Interviewer: The target is conjugal transfer protein TraO, from the Telluria group.

Target sequence: MSQRVLVMNGQRLLQSESDGKWVTNKVDKAGQLKPGIYRLDAAQPADKAKSHLGVIVHADRQSVFQQSGQSLVRHDADAFAQTPAHGAAARIEYAQGKASCEQEGQQVRRGIRR

Starting binder: SYMTWRELKRLMRNYMREVKELASDRLYKKWSRKFRRIGRDIEVFERTVKDENDIREVIEFLAKYMENYFKDFLAEVKEEEAAQ

Structure prediction before any mutation:
Amino acid sequence: MSQRVLVMNGQRLLQSESDGKWVTNKVDKAGQLKPGIYRLDAAQPADKAKSHLGVIVHADRQSVFQQSGQSLVRHDADAFAQTPAHGAAARIEYAQGKASCEQEGQQVRRGIRR
Amino acid sequence: SYMTWRELKRLMRNYMREVKELASDRLYKKWSRKFRRIGRDIEVFERTVKDENDIREVIEFLAKYMENYFKDFLAEVKEEEAAQ
């Protein structure tokens, strides 16, 4: 089953394909995501030797997807102490097999569990 | 059978014309902004979506999305008329 994110009209639409048809499974605010189609199944594995800067497109229990320049990059979710939220730009870097994530302009808005 | 980008943009312009014709000044300010934002996204998708199947699916989605937005607009118009 293929997945994509469609961004339009300030909305982020998480979609899955079944039998050649795309179904919208969730709608969120787009945040800093630019309009377009982000094919999650075509994402490239992250090069852990590099620093990756870009907007988080989608995150689930298995993967964190980031638009870094012209490339959609897939990071393993278990490399993070806390899964990054979609919709904001982040810098992702690796050290000792662990991913650090610093999100631009959004860090002061913590508080779902607090 | 397939709607084109040109036909989708014409549909958006037709909705804008109806919003201008039917809306009070207050509703026009609100709803014209909403439809203009969709119009800008159509321009972006036209430039960036290359795969033929994606093009058809995005156009179909946007046409339905605008139809639903217009239904919401009409409901607000009727609510304002009922409050006269």
């Amino acid at each position: 089953m293929s997945q994509r994110v469609l961004v339009m009209n300030g909305q982020r639409l998480l979609q899955s394909e079944s039998d050649g048809k795309w179904v919208t499974n969730k709608v969120d605010k787009a945040g800093q995501l630019k309009p377009g189609i982000y094919r999650l199944d075509a994402a490239q594995p992250a090069d852990k030797a590099k620093s990756h800067l870009g907007v988080i497109v989608h995150a689930d229990r298995q993967s964190v997807f980031q638009q870094s320049g012209q490339s959609l990059v897939r990071h393993d979710a278990d490399a993070f102490a806390q899964t990054p939220a979609h919709g904001a730009a982040a810098r992702i870097e690796y050290a000792q097999g662990k991913a650090s994530c610093e999100q631009e302009g959004q860090q002061v808005r913590r508080g779902i569990r607090r | 059978s397939y709607m084109t980008w040109r036909e989708l943009k014409r549909l958006m312009r037709n909705y804008m014309r109806e919003v201008k014709e039917l809306a009070s000044d207050r509703l026009y300010k609100k709803w014209s902004r909403k439809f203009r934002r969709i119009g800008r996204d159509i321009e972006v998708f036209e430039r960036t979506v290359k795969d033929e199947n994606d093009i058809r699916e995005v156009i179909e989605f946007l046409a339905k999305y605008m139809e639903n937005y217009f239904k919401d607009f009409l409901a607000e118009v009727k609510e304002e008329e009922a409050a006269q």

Designer: All structures and binding effects discussed here are predicted rather than measured.

Interviewer: Does the E21R candidate bind less or more avidly than the starting design?

Designer: About equally, by prediction. The binder's Glu21, in helix 1, has no stable contact with the target. The arginine version cannot be placed reliably, so its contacts are uncertain. The starting sequence remains the working design.

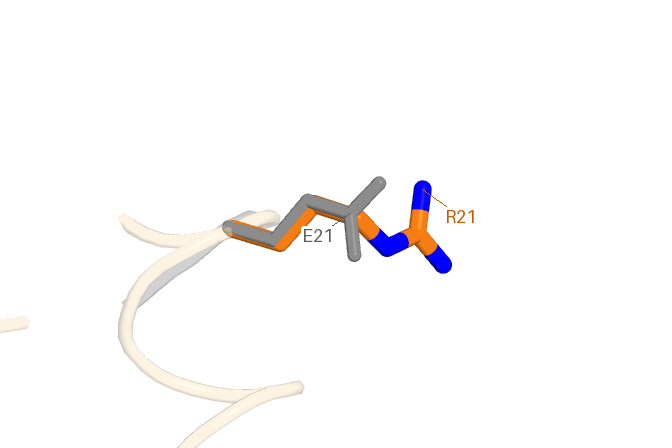
E21R is overlaid on the earlier pose, old side chain gray and new orange, with no target residue (otherwise blue) near enough to draw. In every panel, a dashed line is a polar contact in that particular model; the text goes by what most predictions agree on, which may be fewer bonds.

Interviewer: Does R37Q bring about stronger binding?

Designer: No, predicted binding weakens. The binder's Arg37, in helix 2, rests against target Asn9. Glutamine is shorter and uncharged and may cover that residue less well, though there is no dependable pose to check. Arg37 stays.

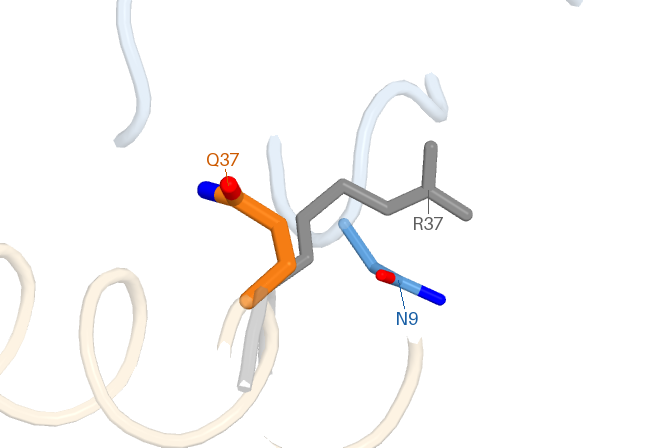
R37Q is overlaid on the earlier pose beside target Asn9.

Interviewer: F45N with Y65L: good idea or bad idea for binding?

Designer: Bad idea; modelled binding drops. The binder's Phe45, in helix 2, covers target Leu6, Met8, Pro35 and Gly36. Its Tyr65, in helix 3, touches target Met8 and Asn9 and hydrogen-bonds to Asn9 and Gln11. Both rings go together and the new pose is uncertain, so this candidate cannot apportion blame. Neither substitution is kept.

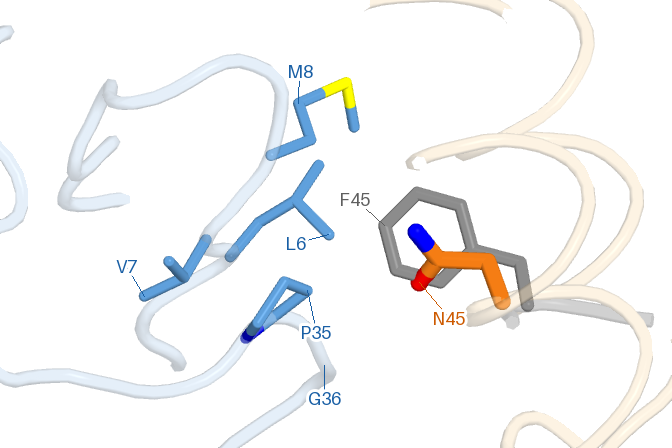
F45N is shown with target Leu6, Val7, Met8, Pro35 and Gly36.

Interviewer: After D25P, does binding go down?

Designer: No, it is predicted to stay level. Binder position 25, in helix 2, makes no lasting target contact with either side chain. Proline often disrupts helices but seems tolerated here. The working design keeps Asp25.

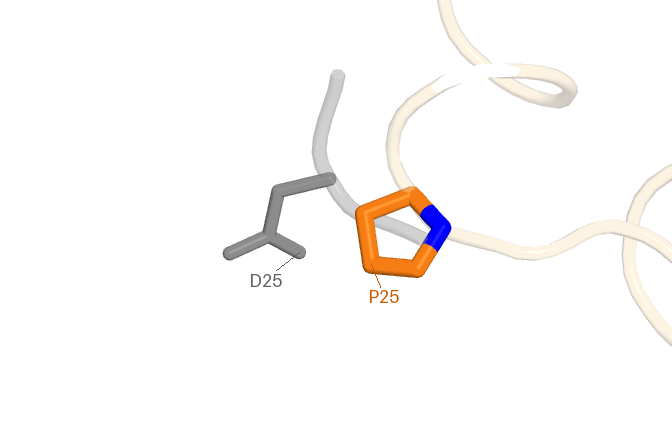
D25P is shown with no target residue in drawing range.

Interviewer: Is F45N alone something I'd regret ordering?

Designer: Probably; computed binding gets worse, and no reliable pose emerges. A small, polar asparagine is presumably a poor replacement for a ring spanning the largely nonpolar patch around target Leu6, Met8 and Pro35. The binder keeps Phe45.

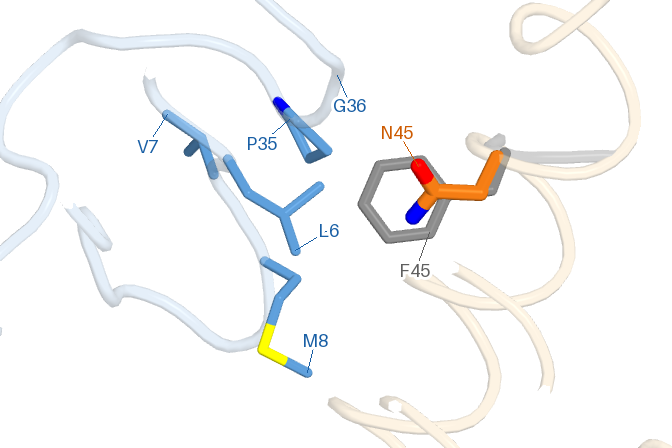
F45N is overlaid on the earlier pose near target Leu6, Val7, Met8, Pro35 and Gly36.

Interviewer: Does the candidate with V58I and K71E bind less or more avidly?

Designer: More avidly, the prediction says. Both sit in binder helix 3. Val58 lies against target Ile37, while isoleucine, one carbon larger, reaches target Leu6. Binder position 71 has no consistent target contact before or after. Better nonpolar filling is a plausible reason, but the pair alone cannot establish that. Both enter the working design.

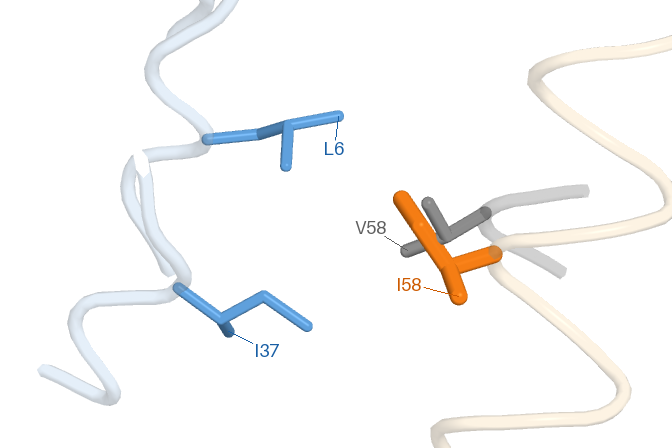
V58I is shown with target Leu6 and Ile37.

Interviewer: Does Y65F give stronger binding than this new working design?

Designer: No, binding is expected to weaken. Phenylalanine keeps the ring but lacks the hydroxyl, suggesting that the tyrosine's hydrogen bonding around target Asn9 and Gln11 matters. The candidate's pose is too uncertain to confirm it. The binder retains Tyr65.

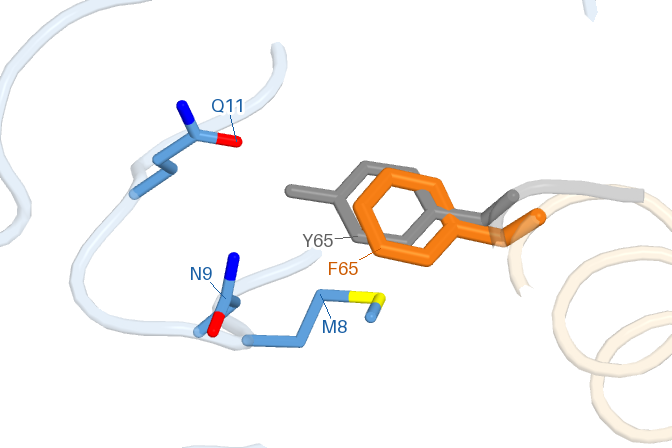
Y65F is shown with target Met8, Asn9 and Gln11.

Interviewer: I58V: good idea or bad idea?

Designer: Bad idea; predicted affinity falls. Back as valine, binder residue 58 touches target Ile37 and no longer reaches Leu6. Because the binder's Glu71 is still present, this isolates a benefit from isoleucine, probably through its extra reach. Ile58 stays.

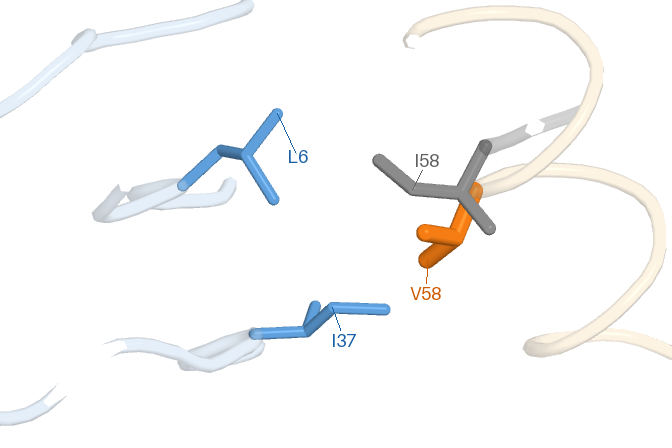
I58V is shown with target Leu6 and Ile37.

Interviewer: After D41V, does binding fall?

Designer: No, it stays about level in the model. The binder's Asp41, in helix 2, touches target Met8 and Pro35 and hydrogen-bonds to the Asn9 backbone. Valine simply leans on Met8 and Asn9. Elsewhere, binder Glu57 gains a salt bridge to target Arg39, while binder Ile38, Phe45 and Val49 lose touch with target Asn9, Leu6 and Ile37, respectively. Gains and losses may cancel. Asp41 is retained.

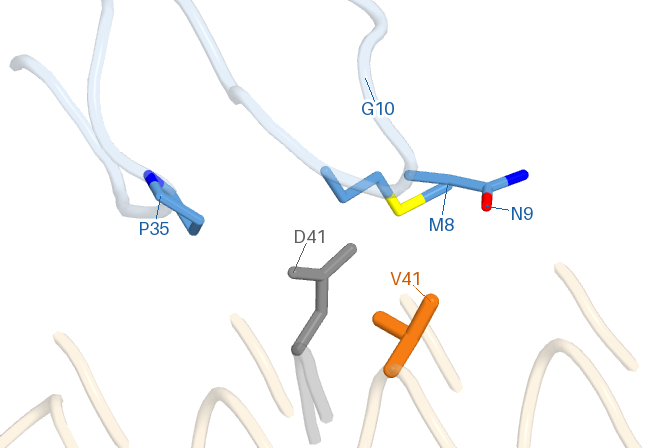
D41V is shown with target Met8, Asn9, Gly10 and Pro35.

Interviewer: Would I regret ordering L62F?

Designer: No, it improves predicted binding greatly. Binder residue 62, in helix 3, meets target Met8 as either leucine or phenylalanine, and binder Asp41 now loses its Met8 contact. The contacts alone don't explain so large a gain, but aromatic rings pair well with methionine's polarizable sulfur, and the broader side chain may fit more snugly. Phe62 joins the working design.

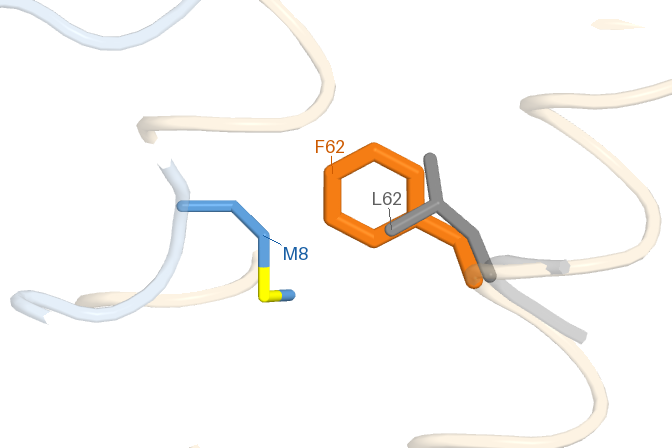
L62F is shown with target Met8.

Interviewer: With F61D and Y69A together, is binding less or more avid?

Designer: Far less avid, as computed. In binder helix 3, Phe61 spans target Leu6, Met8 and Leu13, whereas aspartate reaches only Met8. Alanine removes binder Tyr69's hydrogen bond to target Asn9. The binder's Arg37 and Ile38 also stop nestling against Asn9, and new contacts, including a salt bridge from binder Asp54 to target Arg4, apparently cannot compensate. A short, charged side chain on a nonpolar patch, the lost hydrogen bond, or both could be responsible. Both substitutions are dropped.

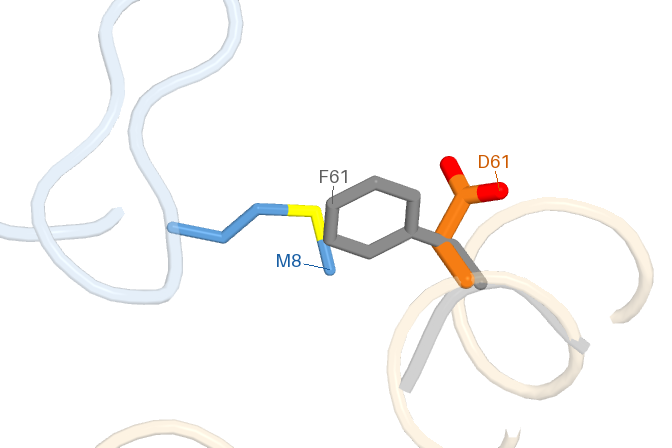
F61D is shown with target Met8, the old binder overlaid on the new pose.

Interviewer: Does V44F strengthen binding?

Designer: No, modelled binding weakens. The binder's Val44, in helix 2, only grazes target Pro35. Phenylalanine makes fuller contact, but binder Asp41 then trades Pro35 for target Met8. The added bulk may disturb the neighbouring fit. Val44 stays.

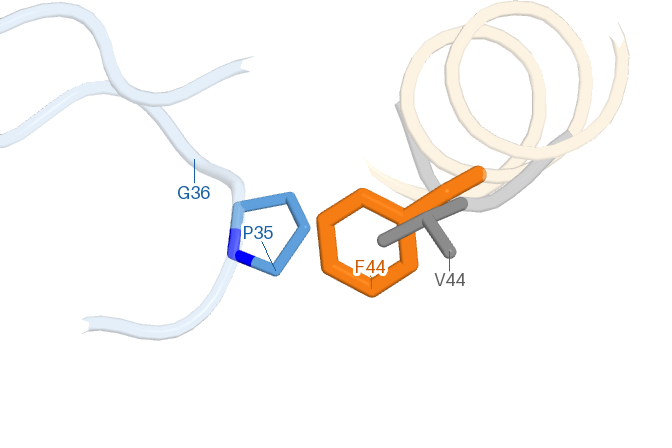
V44F is shown with target Pro35 and Gly36.

Interviewer: V44R plus V49K: good idea or bad?

Designer: Bad; predicted binding drops sharply. The binder's Val44 brushes target Pro35, and its Val49, in a loop, sits against target Ile37. Long, positively charged side chains may suit these nonpolar spots poorly, but no trustworthy pose results, and the effects cannot be separated. Both valines remain.

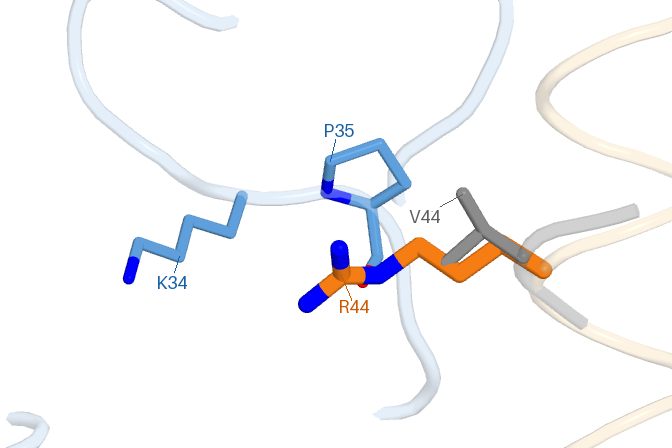
V44R is shown with target Lys34 and Pro35.

Interviewer: After E57M, does binding go down?

Designer: Yes, a long way, according to the prediction. The binder's Glu57, in helix 3, forms a salt bridge with target Arg4 and lies against Trp22. Methionine is uncharged, so losing that bridge is the likely cost, though the candidate's placement is unresolved. Glu57 is kept.

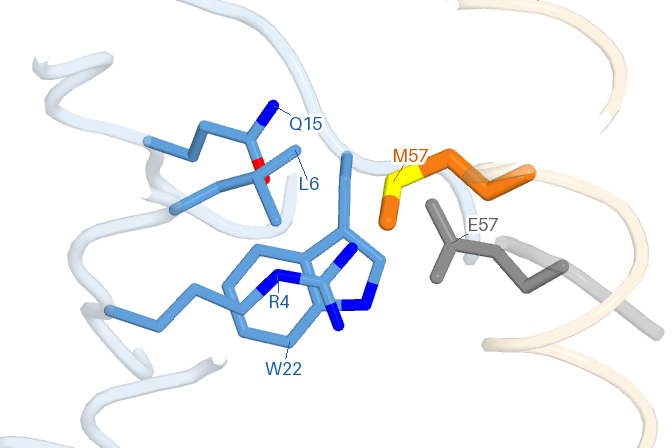
E57M is shown with target Arg4, Leu6, Gln15 and Trp22.

Interviewer: Would I regret ordering R37Q on the current working design?

Designer: Probably; computed binding gets much worse. Here the binder's Arg37 hydrogen-bonds to target Asn9 as well as resting on it. That may be why the substitution costs more than before, although glutamine again yields no dependable pose. Arg37 stays.

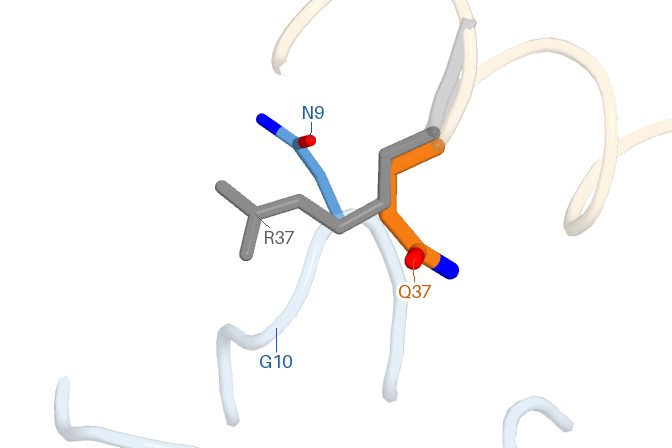
R37Q is shown with target Asn9 and Gly10.

Interviewer: Does the F61K candidate bind less or more avidly?

Designer: More avidly, by prediction. The binder's Lys61 touches target Leu6, Met8 and Leu13, as phenylalanine does. Its long hydrocarbon stem can probably cover the patch while leaving the charge exposed, which the short aspartate cannot. Binder Asp54 gains a salt bridge to target Arg4. Binder Glu57 exchanges contact with target Trp22 for a hydrogen bond to Gln15, and binder Tyr65 settles against target Gln11 while losing its hydrogen bond to Asn9. Binder Ile58 also gives up a contact with target Ile37. The benefit may come partly from this rearrangement. Lys61 is carried forward.

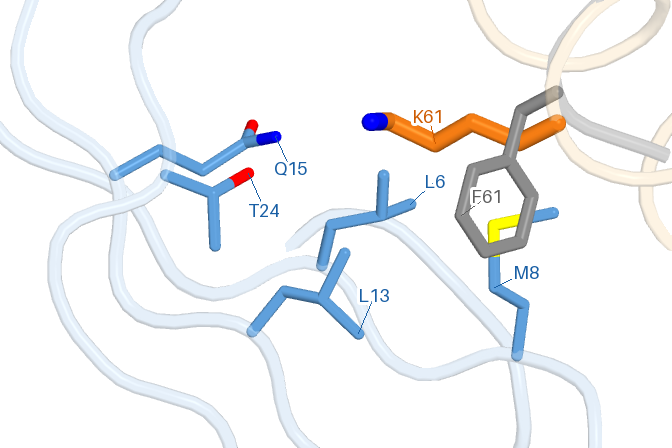
F61K is shown with target Leu6, Met8, Leu13, Gln15 and Thr24, the old binder overlaid on the new pose.

Interviewer: Does E21R bring stronger binding in this setting?

Designer: No; predicted binding roughly matches the working design. Neither side chain at binder position 21 steadily engages the target, which probably explains why reversing the charge matters so little. Glu21 remains.

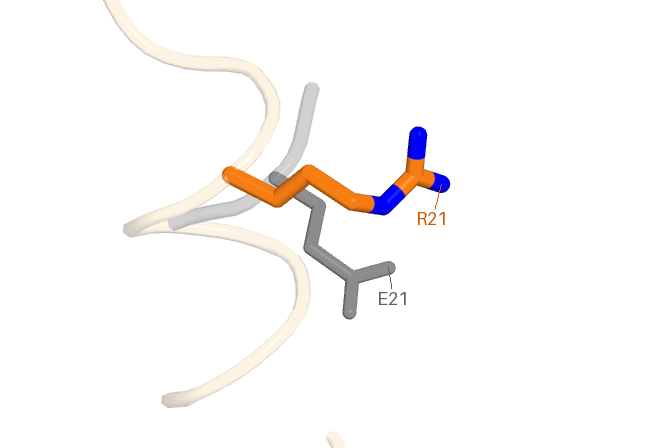
E21R is shown with no target residue close enough to draw.

Interviewer: R36G: good idea or bad idea?

Designer: Neither, really. Modelled binding holds steady. Unlike its neighbour Arg37 in binder helix 2, Arg36 has no persistent target contact, and glycine makes none either. The substitution is not adopted.

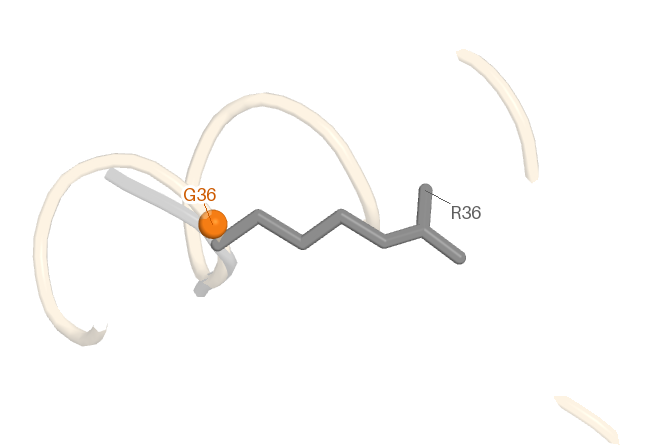
R36G is shown with no target residue in drawing range.

Interviewer: Which design comes out best overall?

Designer: The one carrying V58I, F61K, L62F and K71E. It is predicted to bind far better than the start, and its interface is modelled with confidence.

Final binder: SYMTWRELKRLMRNYMREVKELASDRLYKKWSRKFRRIGRDIEVFERTVKDENDIREIIEKFAKYMENYFEDFLAEVKEEEAAQ

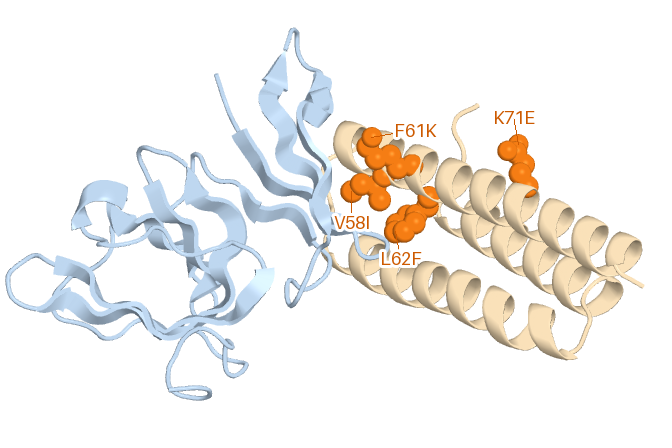
The whole final complex is shown with the target pale blue, the binder pale orange and side chains that differ from the start as orange spheres.

Interviewer: What does this target want from a binder?

Designer: The predictions favor covering the nonpolar strand residues Leu6, Met8 and Leu13 of the target with binder helices 2 and 3. On the binder, that means aromatic rings at 45 and 62, isoleucine over valine at 58, and a side chain with enough hydrocarbon reach at 61, where lysine outdoes phenylalanine.

Around that core, they favor matched polar partners. Binder Arg37 engages target Asn9, binder Tyr65 offers its hydroxyl to target Gln11, and the acidic binder residues Asp54 and Glu57 meet target Arg4, with Asp54 also reaching target Arg39. Binder Asp41 and Tyr69 hydrogen-bond to target Asn9 too, though valine is tolerated at 41 and Tyr69's own contribution is not isolated.

Substitutions at the noncontacting binder positions 21, 25 and 36 make little predicted difference. The predictions argue against shortening Arg37 to glutamine, neutralizing Glu57, removing Tyr65's hydroxyl, putting a small polar residue at 45 or adding bulk at 44. From paired substitutions only, they also caution against lysine at 49, aspartate at 61 and alanine at 69.